# Design review: a nanobody against a response regulator receiver domain

The starting design is a nanobody (VHH) that sets all three CDRs against a patch of loops and neighbouring helices on its target, a response regulator receiver domain-containing protein from Sphingobacteriaceae. Every structure and every change in binding described here is a prediction, not a measurement.

Target sequence: MIKKILICDDDEGILDITGLLLESYGYQVTLEPDSSLLIPRIRSEKPDLLIIDIWMPILMGDEIVRILKKDEETAGIPVIMFSASRESKRIASEVGADDYIAKPFNIEDLTNKIRALE

Starting nanobody: EVQLVESGGGLVQPGGSLRLSCAASGFTFSRSPMSWVRQAPGKGLEWIGRIGIFGIPLYNPSLESLVTISRDNSKNTLYLQMNSLRAEDTATYYCARMGHSVKDAYDYEGYDVWGQGTTVTVSS

Backbone model:
């Protein structure tokens, strides 16, 4: 059962809106706008799900997901990637993400994808 | 002064190989994601690939079998290895630093530092 969600995206507006919407569905949400802090935050928060943007300053989401999937401690955390990129489905598949969602997205589509990973 | 300087371009025969270099200065290269982009004569920009700060590349799928992107942070240098070159690979090749506003590979306005380019001509 997914309860704790960590969202990483450098767009603070998207983070705020998505976080509020997911909280309205009963999830506990942690927001991380700085991808360089993401790996330490994952280890301390131990989320049930990671939602992560592909294209971010400094540390790219695809690079982070590859690292997480190789580490025994974090490889089991489901990952949904989200991006405005037309290649987001391909990138998510290549890095071993569990699903993807294109921006802009409908919150119902996102929650359906989260439930599919439970 | 923030700079990117490409080198290694030139004339190469079809089927040949070429390694391009991009020397970076004036910024912390090891903390900067970098891209290679090319422009064939009379054509628009074509993204070749990107490499993150952990050295993990992501490629344009149409070019993935022909190119390898690597970085050497101790030398502040980005590399592009190209193999099995064809006439259609004739282009000016640019390295570029990906700025904070880049939202996908094709958001070239978000690439905030560009080199001058190095020209590769594939011809017999």
């Amino acid at each position: 059962m997914i309860k704790k969600i960590l969202i990483c995206d450098d767009d603070e507006g998207i983070l705020d809106i998505t976080g509020l919407l997911l909280e309205s569905y009963g999830y506990q949400v942690t927001l991380e706008p700085d991808s360089s802090l993401l790996i330490p935050r994952i280890r301390s928060e131990k989320p049930d799900l990671l939602i992560i943007d592909i294209w971010m300053p400094i540390l790219m989401g695809d690079e982070i997901v590859r690292i997480l999937k190789k580490d025994e401690e974090t490889a089991g955390i489901p990952v949904i990637m989200f991006s405005a990129s037309r290649e987001s489905k391909r990138i998510a598949s290549e890095v071993g993400a569990d699903d993807y969602i294109a921006k802009p997205f409908n919150i119902e589509d996102l929650t359906n994808k989260i439930r599919a990973l439970e | 002064e923030v700079q990117l300087v490409e080198s290694g371009g030139g004339l190469v025969q079809p089927g040949g190989s070429l390694r391009l270099s991009c020397a970076a200065s004036g910024f912390t290269f090891s903390r900067s994601p970098m891209s290679w982009v090319r422009q064939a004569p009379g054509k628009g920009l074509e993204w070749i690939g990107r490499i993150g700060i952990f050295g993990i590349p992501l490629y344009n799928p149409s070019l993935e079998s022909l190119v390898t992107i690597s970085r050497d942070n101790s030398k502040n240098t980005l590399y592009l290895q190209m193999n099995s070159l064809r006439a259609e690979d004739t282009a000016t090749y640019y390295c570029a630093r990906m700025g904070h506003s880049v939202k996908d590979a094709y958001d070239y306005e978000g690439y905030d530092v560009w080199g001058q380019g190095t020209t590769v001509t594939v011809s017999s």

Residues are numbered sequentially along each chain, without an antibody numbering scheme.

In the binder's CDR2, I53, F54, G55 and I56 form backbone hydrogen bonds to target E63, which sits in a helix. Their side chains cover target I58, L59, E63, R66 and I67. Binder R50 makes a salt bridge with target D62, and binder L58 lies against target W55 and I91.

P33 in CDR1, together with M98, H100 and A105 in CDR3, meets a hydrophobic target loop carrying W55, P57, I58 and M60. Elsewhere in CDR3, K103 pairs with target D10, while D104 and Y106 reach target S85 to E87. From the framework, P61 touches target R90, and E64 sits near the like charge of target E94.

Each variant is compared with the template, meaning the best design so far, which at first is the starting design.

## 1. I56A

The CDR2 substitution I56A ranks far lower than the template. I56 rests against target E63 and R66 and hydrogen bonds to E63 through its backbone, whereas the alanine variant cannot be placed on the target with confidence. Alanine has the same backbone groups, so the likely cause is the missing nonpolar bulk over these long target side chains. The template keeps I56.

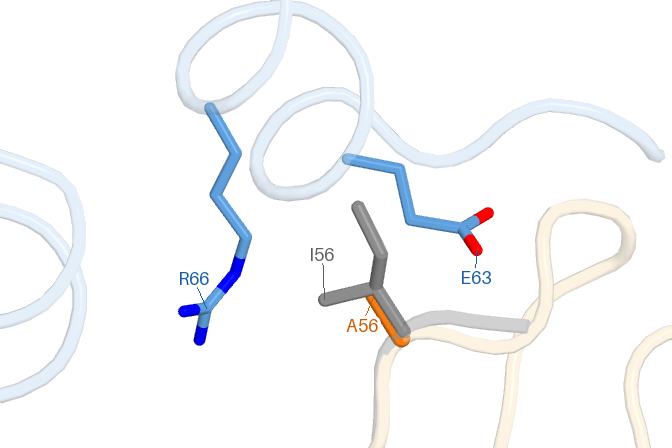
I56A beside target E63 and R66, with the old side chain in gray, the new one in orange and target residues in blue. These views use one predicted model apiece and draw its polar contacts as dashes; the text goes by what most predictions agree on, which may be fewer bonds.

## 2. R50V

R50V, also in CDR2, brings a large predicted loss. The arginine lies along target M60 and pairs with target D62, and with valine no reliable binding arrangement emerges. Valine removes length, polarity and charge at once, so this variant cannot say which matters. R50 stays.

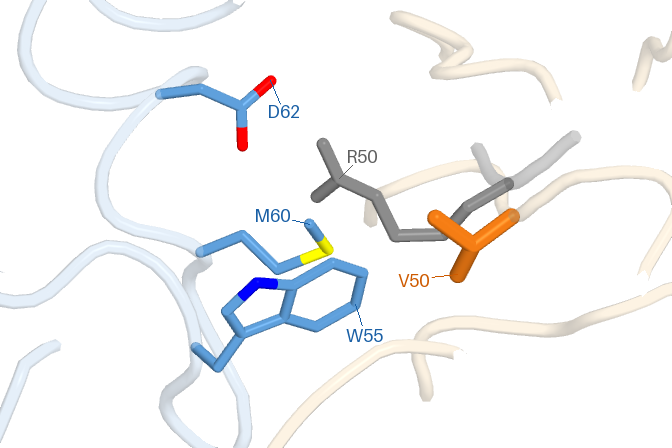
R50V with target W55, M60 and D62.

## 3. F54L

With F54L in CDR2, the design ranks higher. Leucine meets the same target residues as phenylalanine, L59, E63 and I67, and retains the backbone hydrogen bond to E63. Farther away, binder Y106 loses its packing against target E87. The contacts do not explain the gain, though a smaller, flexible aliphatic group may fit this patch more comfortably than a rigid ring. F54L enters the template.

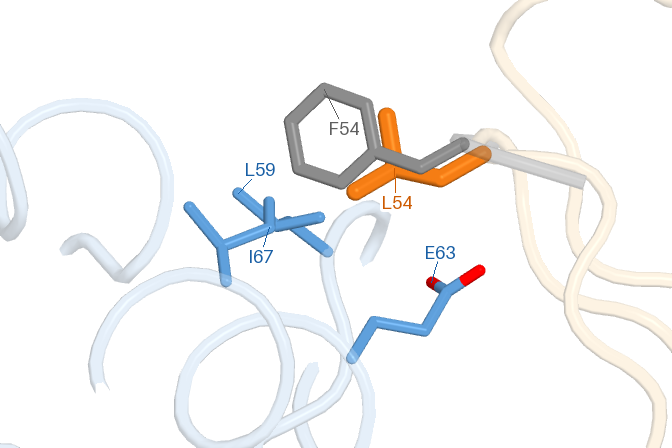
F54L with target L59, E63 and I67.

## 4. P33N

P33N in CDR1 leaves the ranking about level. Proline makes nonpolar contact with target I58 and M60. Asparagine still touches M60 and forms hydrogen bonds to the target backbone at P57 and I58. These bonds may just offset the lost packing and the cost of removing water from an amide. The template retains P33.

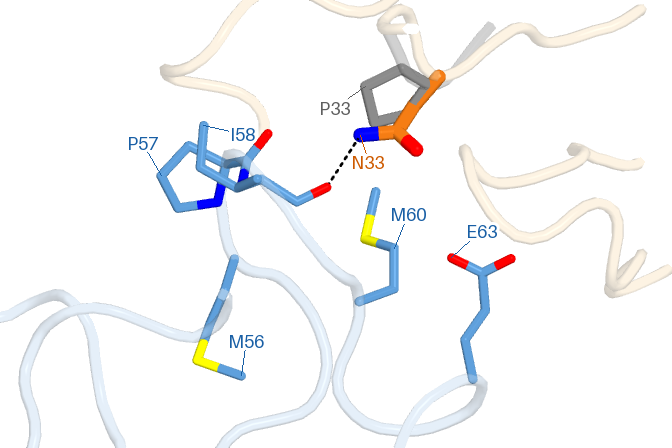
P33N with target M56, P57, I58, M60 and E63.

## 5. H100K

The CDR3 variant H100K ranks about the same as the template. Histidine leans on target P57, and lysine does likewise, presumably through the hydrocarbon part of its side chain. This contact does not appear to need a ring, and the positive charge finds no new partner. The substitution is not carried forward.

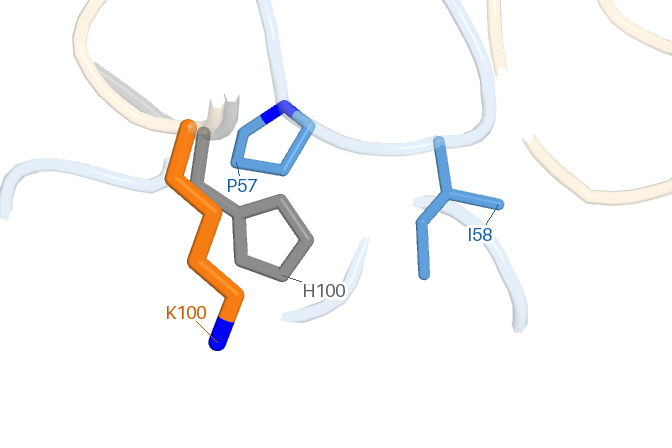
H100K next to target P57 and I58.

## 6. Y59F

Y59F, at the end of CDR2, makes no appreciable predicted difference. Y59 has a backbone hydrogen bond to target R90, which F59 only grazes. Meanwhile binder R31 gains contact with target I58, and binder L58 trades target W55 for D62. These shifts may cancel or may each be minor, and the tyrosine hydroxyl seems dispensable. Y59 remains in the template.

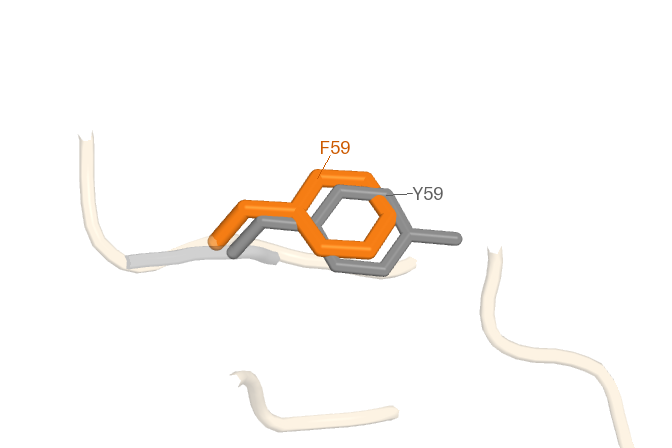
Y59F on the binder, with no target residue close enough to be drawn.

## 7. I56F

I56F in CDR2 gives a large predicted gain. In the current template, isoleucine touches target E63 and R66. Phenylalanine keeps both, extends to target I67 and shows the backbone hydrogen bond to E63 seen in the starting design, although binder L58 loses contact with target W55.

The broad ring probably covers more of the helix face, including the hydrocarbon stems of its charged residues. Taken with the alanine result, this suggests that the position rewards nonpolar bulk. The template now carries F54L + I56F.

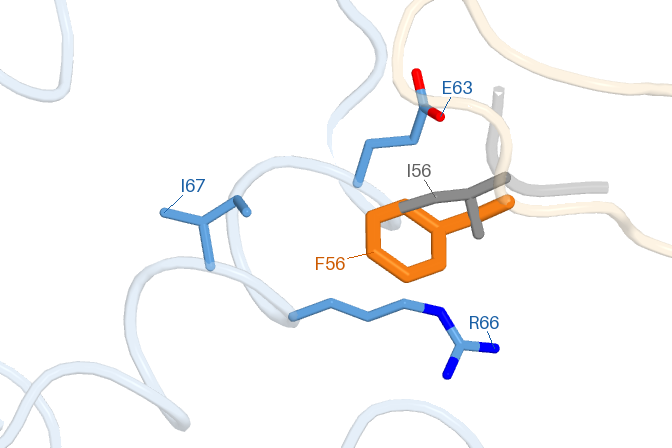
I56F with target E63, R66 and I67.

## 8. A105I

The ranking holds steady with A105I in CDR3. Alanine touches target W55, and isoleucine touches both W55 and E87. However, binder R50 and M98 lose their own contacts with that tryptophan. The branched side chain may be displacing its neighbours about as much as it adds to them. It is not adopted.

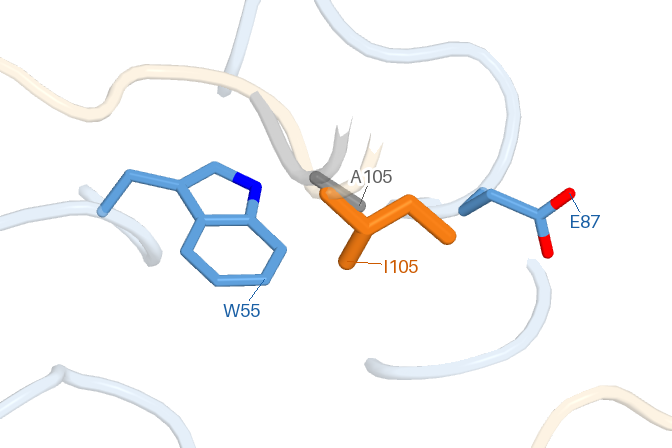
A105I beside target W55 and E87.

## 9. R50Q

R50Q in CDR2 ranks roughly even with the template. Arginine lies against target W55 and M60 and forms the salt bridge to D62, while glutamine merely brushes the first two and has no salt bridge. Binder M98 also loses target W55 and M60, binder A105 loses W55, and binder Y106 gains target R86.

The contacts do not explain why so much can go at so little cost. The salt bridge is evidently dispensable in this template. Glutamine may be tolerated where valine is not because it is longer and polar, but the two are tested on different templates, and F54L + I56F could cushion the change. R50 is retained.

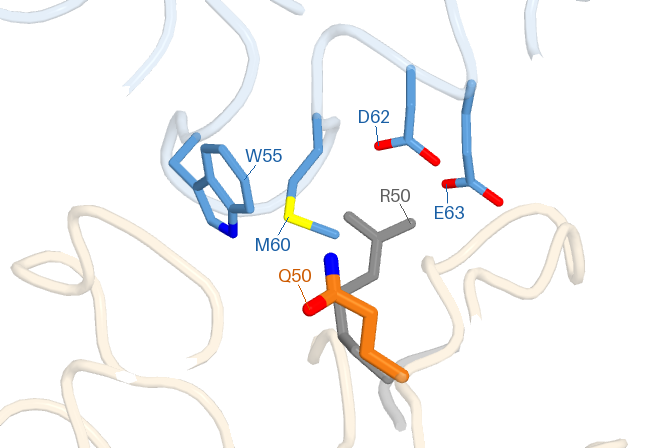
R50Q with target W55, M60, D62 and E63.

## 10. L54F

L54F, which restores the starting residue, ranks lower. Both side chains contact target L59, E63 and I67, with the same backbone hydrogen bond to E63, so the difference presumably lies in finer details of fit. The result agrees with variant 3: leucine is preferred whether binder position 56 holds isoleucine or phenylalanine. L54 stays.

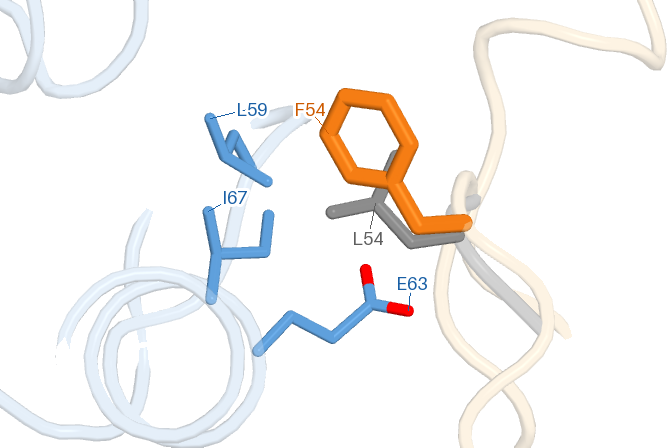
L54F with target L59, E63 and I67.

## 11. A105P

A105P in CDR3 yields a predicted gain. Proline sits against target W55 as alanine does, and binder L58 regains its contact with the same tryptophan. Proline often stacks well on aromatic rings and also restricts the backbone, so it may steady CDR3 without the disturbance to neighbours seen with isoleucine. The template becomes F54L + I56F + A105P.

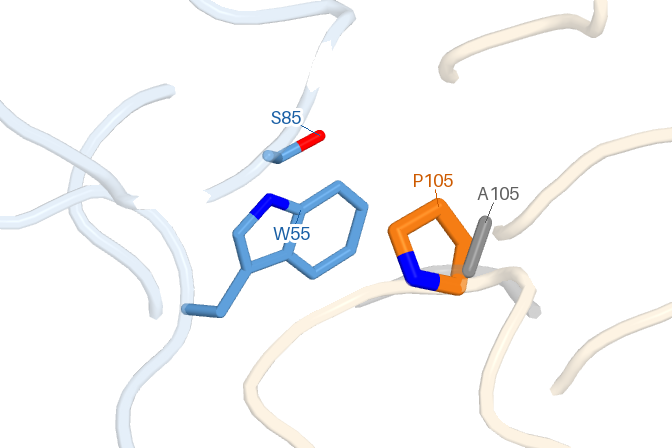
A105P beside target W55 and S85.

## 12. H100K

On the updated template, H100K is again essentially neutral. Histidine rests on target P57, whereas lysine now makes only glancing contact. Since that contact can loosen without moving the ranking, it probably contributes little. H100 is kept.

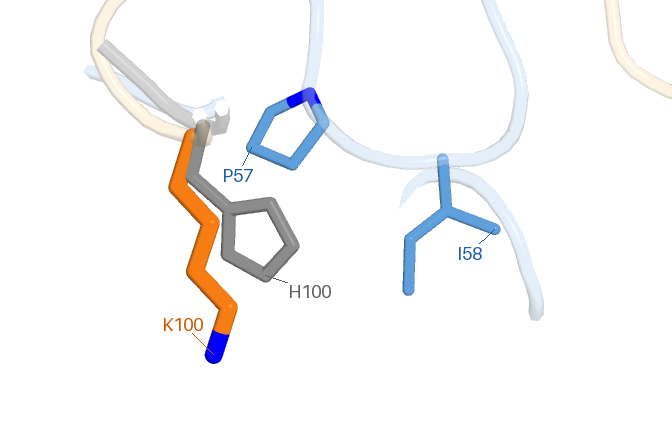
H100K with target P57 and I58.

## 13. L54R

The CDR2 substitution L54R produces a predicted loss. Arginine preserves the backbone hydrogen bond to target E63 and the contacts with E63 and I67, but gives up target L59. In CDR3, D104 leaves target S85 and gains a salt bridge to target R86. R54 itself forms no salt bridge with the nearby E63, so it likely sacrifices hydrophobic packing for little return. The template is unchanged.

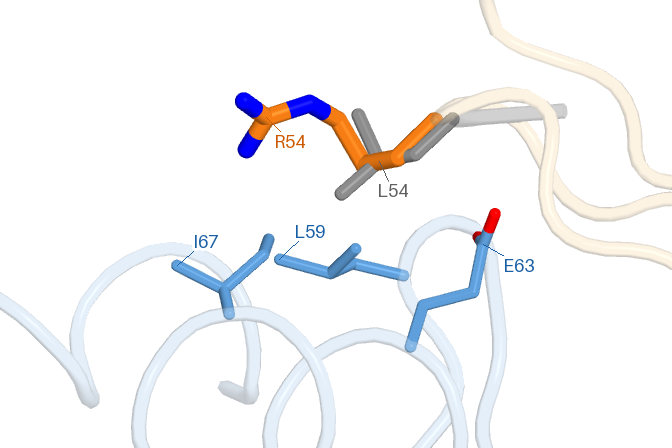
L54R with target L59, E63 and I67.

## 14. L54I

L54I ranks lower than the template. Isoleucine reproduces leucine's contacts with target L59, E63 and I67, as well as the backbone hydrogen bond, so these offer no explanation. The two residues are isomers, which points to shape: branching next to the backbone may suit this turn of CDR2 less well. Leucine is retained.

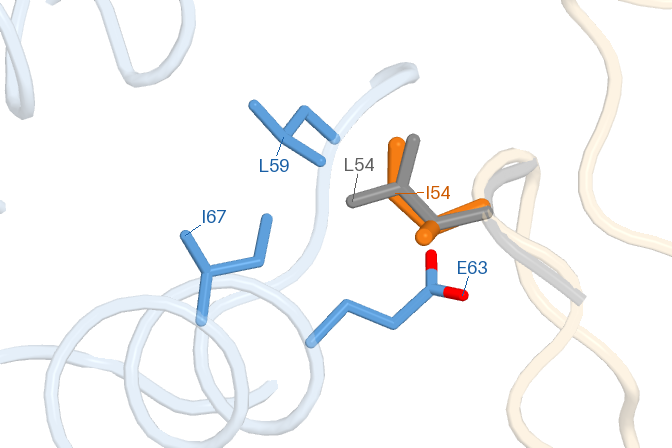
L54I beside target L59, E63 and I67.

## 15. P33G

With P33G in CDR1, the design ranks far lower. Proline fits against target I58 and M60, while glycine scarcely reaches M60. Glycine also makes the backbone more flexible. Because asparagine is tolerated on an earlier template, the loss more likely reflects the absence of a side chain to engage the target loop than a strict need for proline. P33 stays.

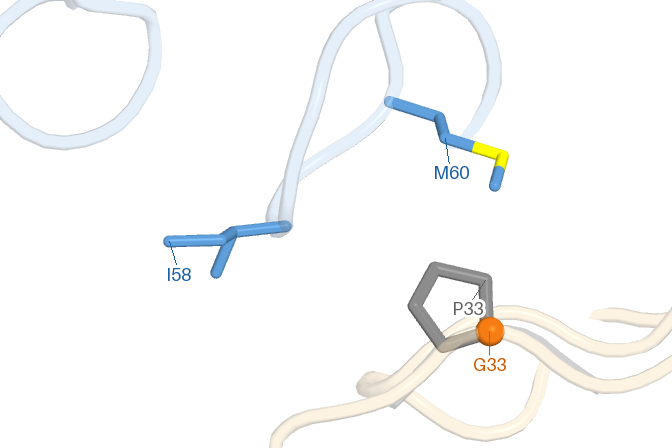
P33G with target I58 and M60.

## The final design

The best design of the series is F54L + I56F + A105P. It ranks far higher than the start, and its interface is predicted with confidence.

Final nanobody: EVQLVESGGGLVQPGGSLRLSCAASGFTFSRSPMSWVRQAPGKGLEWIGRIGILGFPLYNPSLESLVTISRDNSKNTLYLQMNSLRAEDTATYYCARMGHSVKDPYDYEGYDVWGQGTTVTVSS

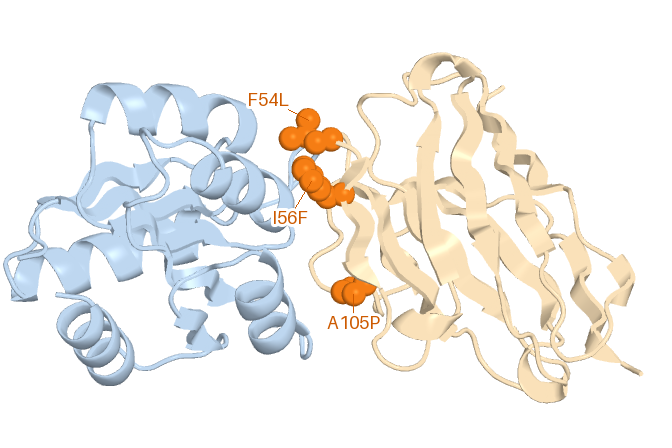
The whole final complex, with the target in pale blue, the binder in pale orange and the side chains of F54L + I56F + A105P as orange spheres.

## What this target wants from a binder

The predictions favor a CDR2 whose backbone, from position 53 to 56, hydrogen bonds to target E63 while nonpolar side chains cover the surrounding surface. Binder position 56 does best with a large aromatic over target E63 and R66, and alanine should be avoided there. Position 54, facing target L59 and I67, appears sensitive to shape, with leucine ranking above phenylalanine, isoleucine and arginine.

The target's hydrophobic loop is the other main site. Proline is favored at binder position 105, where it joins binder R50, L58 and M98 around target W55, while the extra bulk of isoleucine brings no benefit. Binder position 33 needs a side chain that engages target I58 and M60. Proline or asparagine serves, and glycine is best avoided.

At binder position 50, the predictions support arginine, tolerate glutamine once F54L + I56F is present, and strongly disfavor valine in the starting design. Binder Y59F and H100K make little difference. The final model also shows salt bridges from binder K103 to target D10 and from binder E64 to target R90, and a hydrogen bond from binder Y106 to target E87, but no variant tests their worth directly.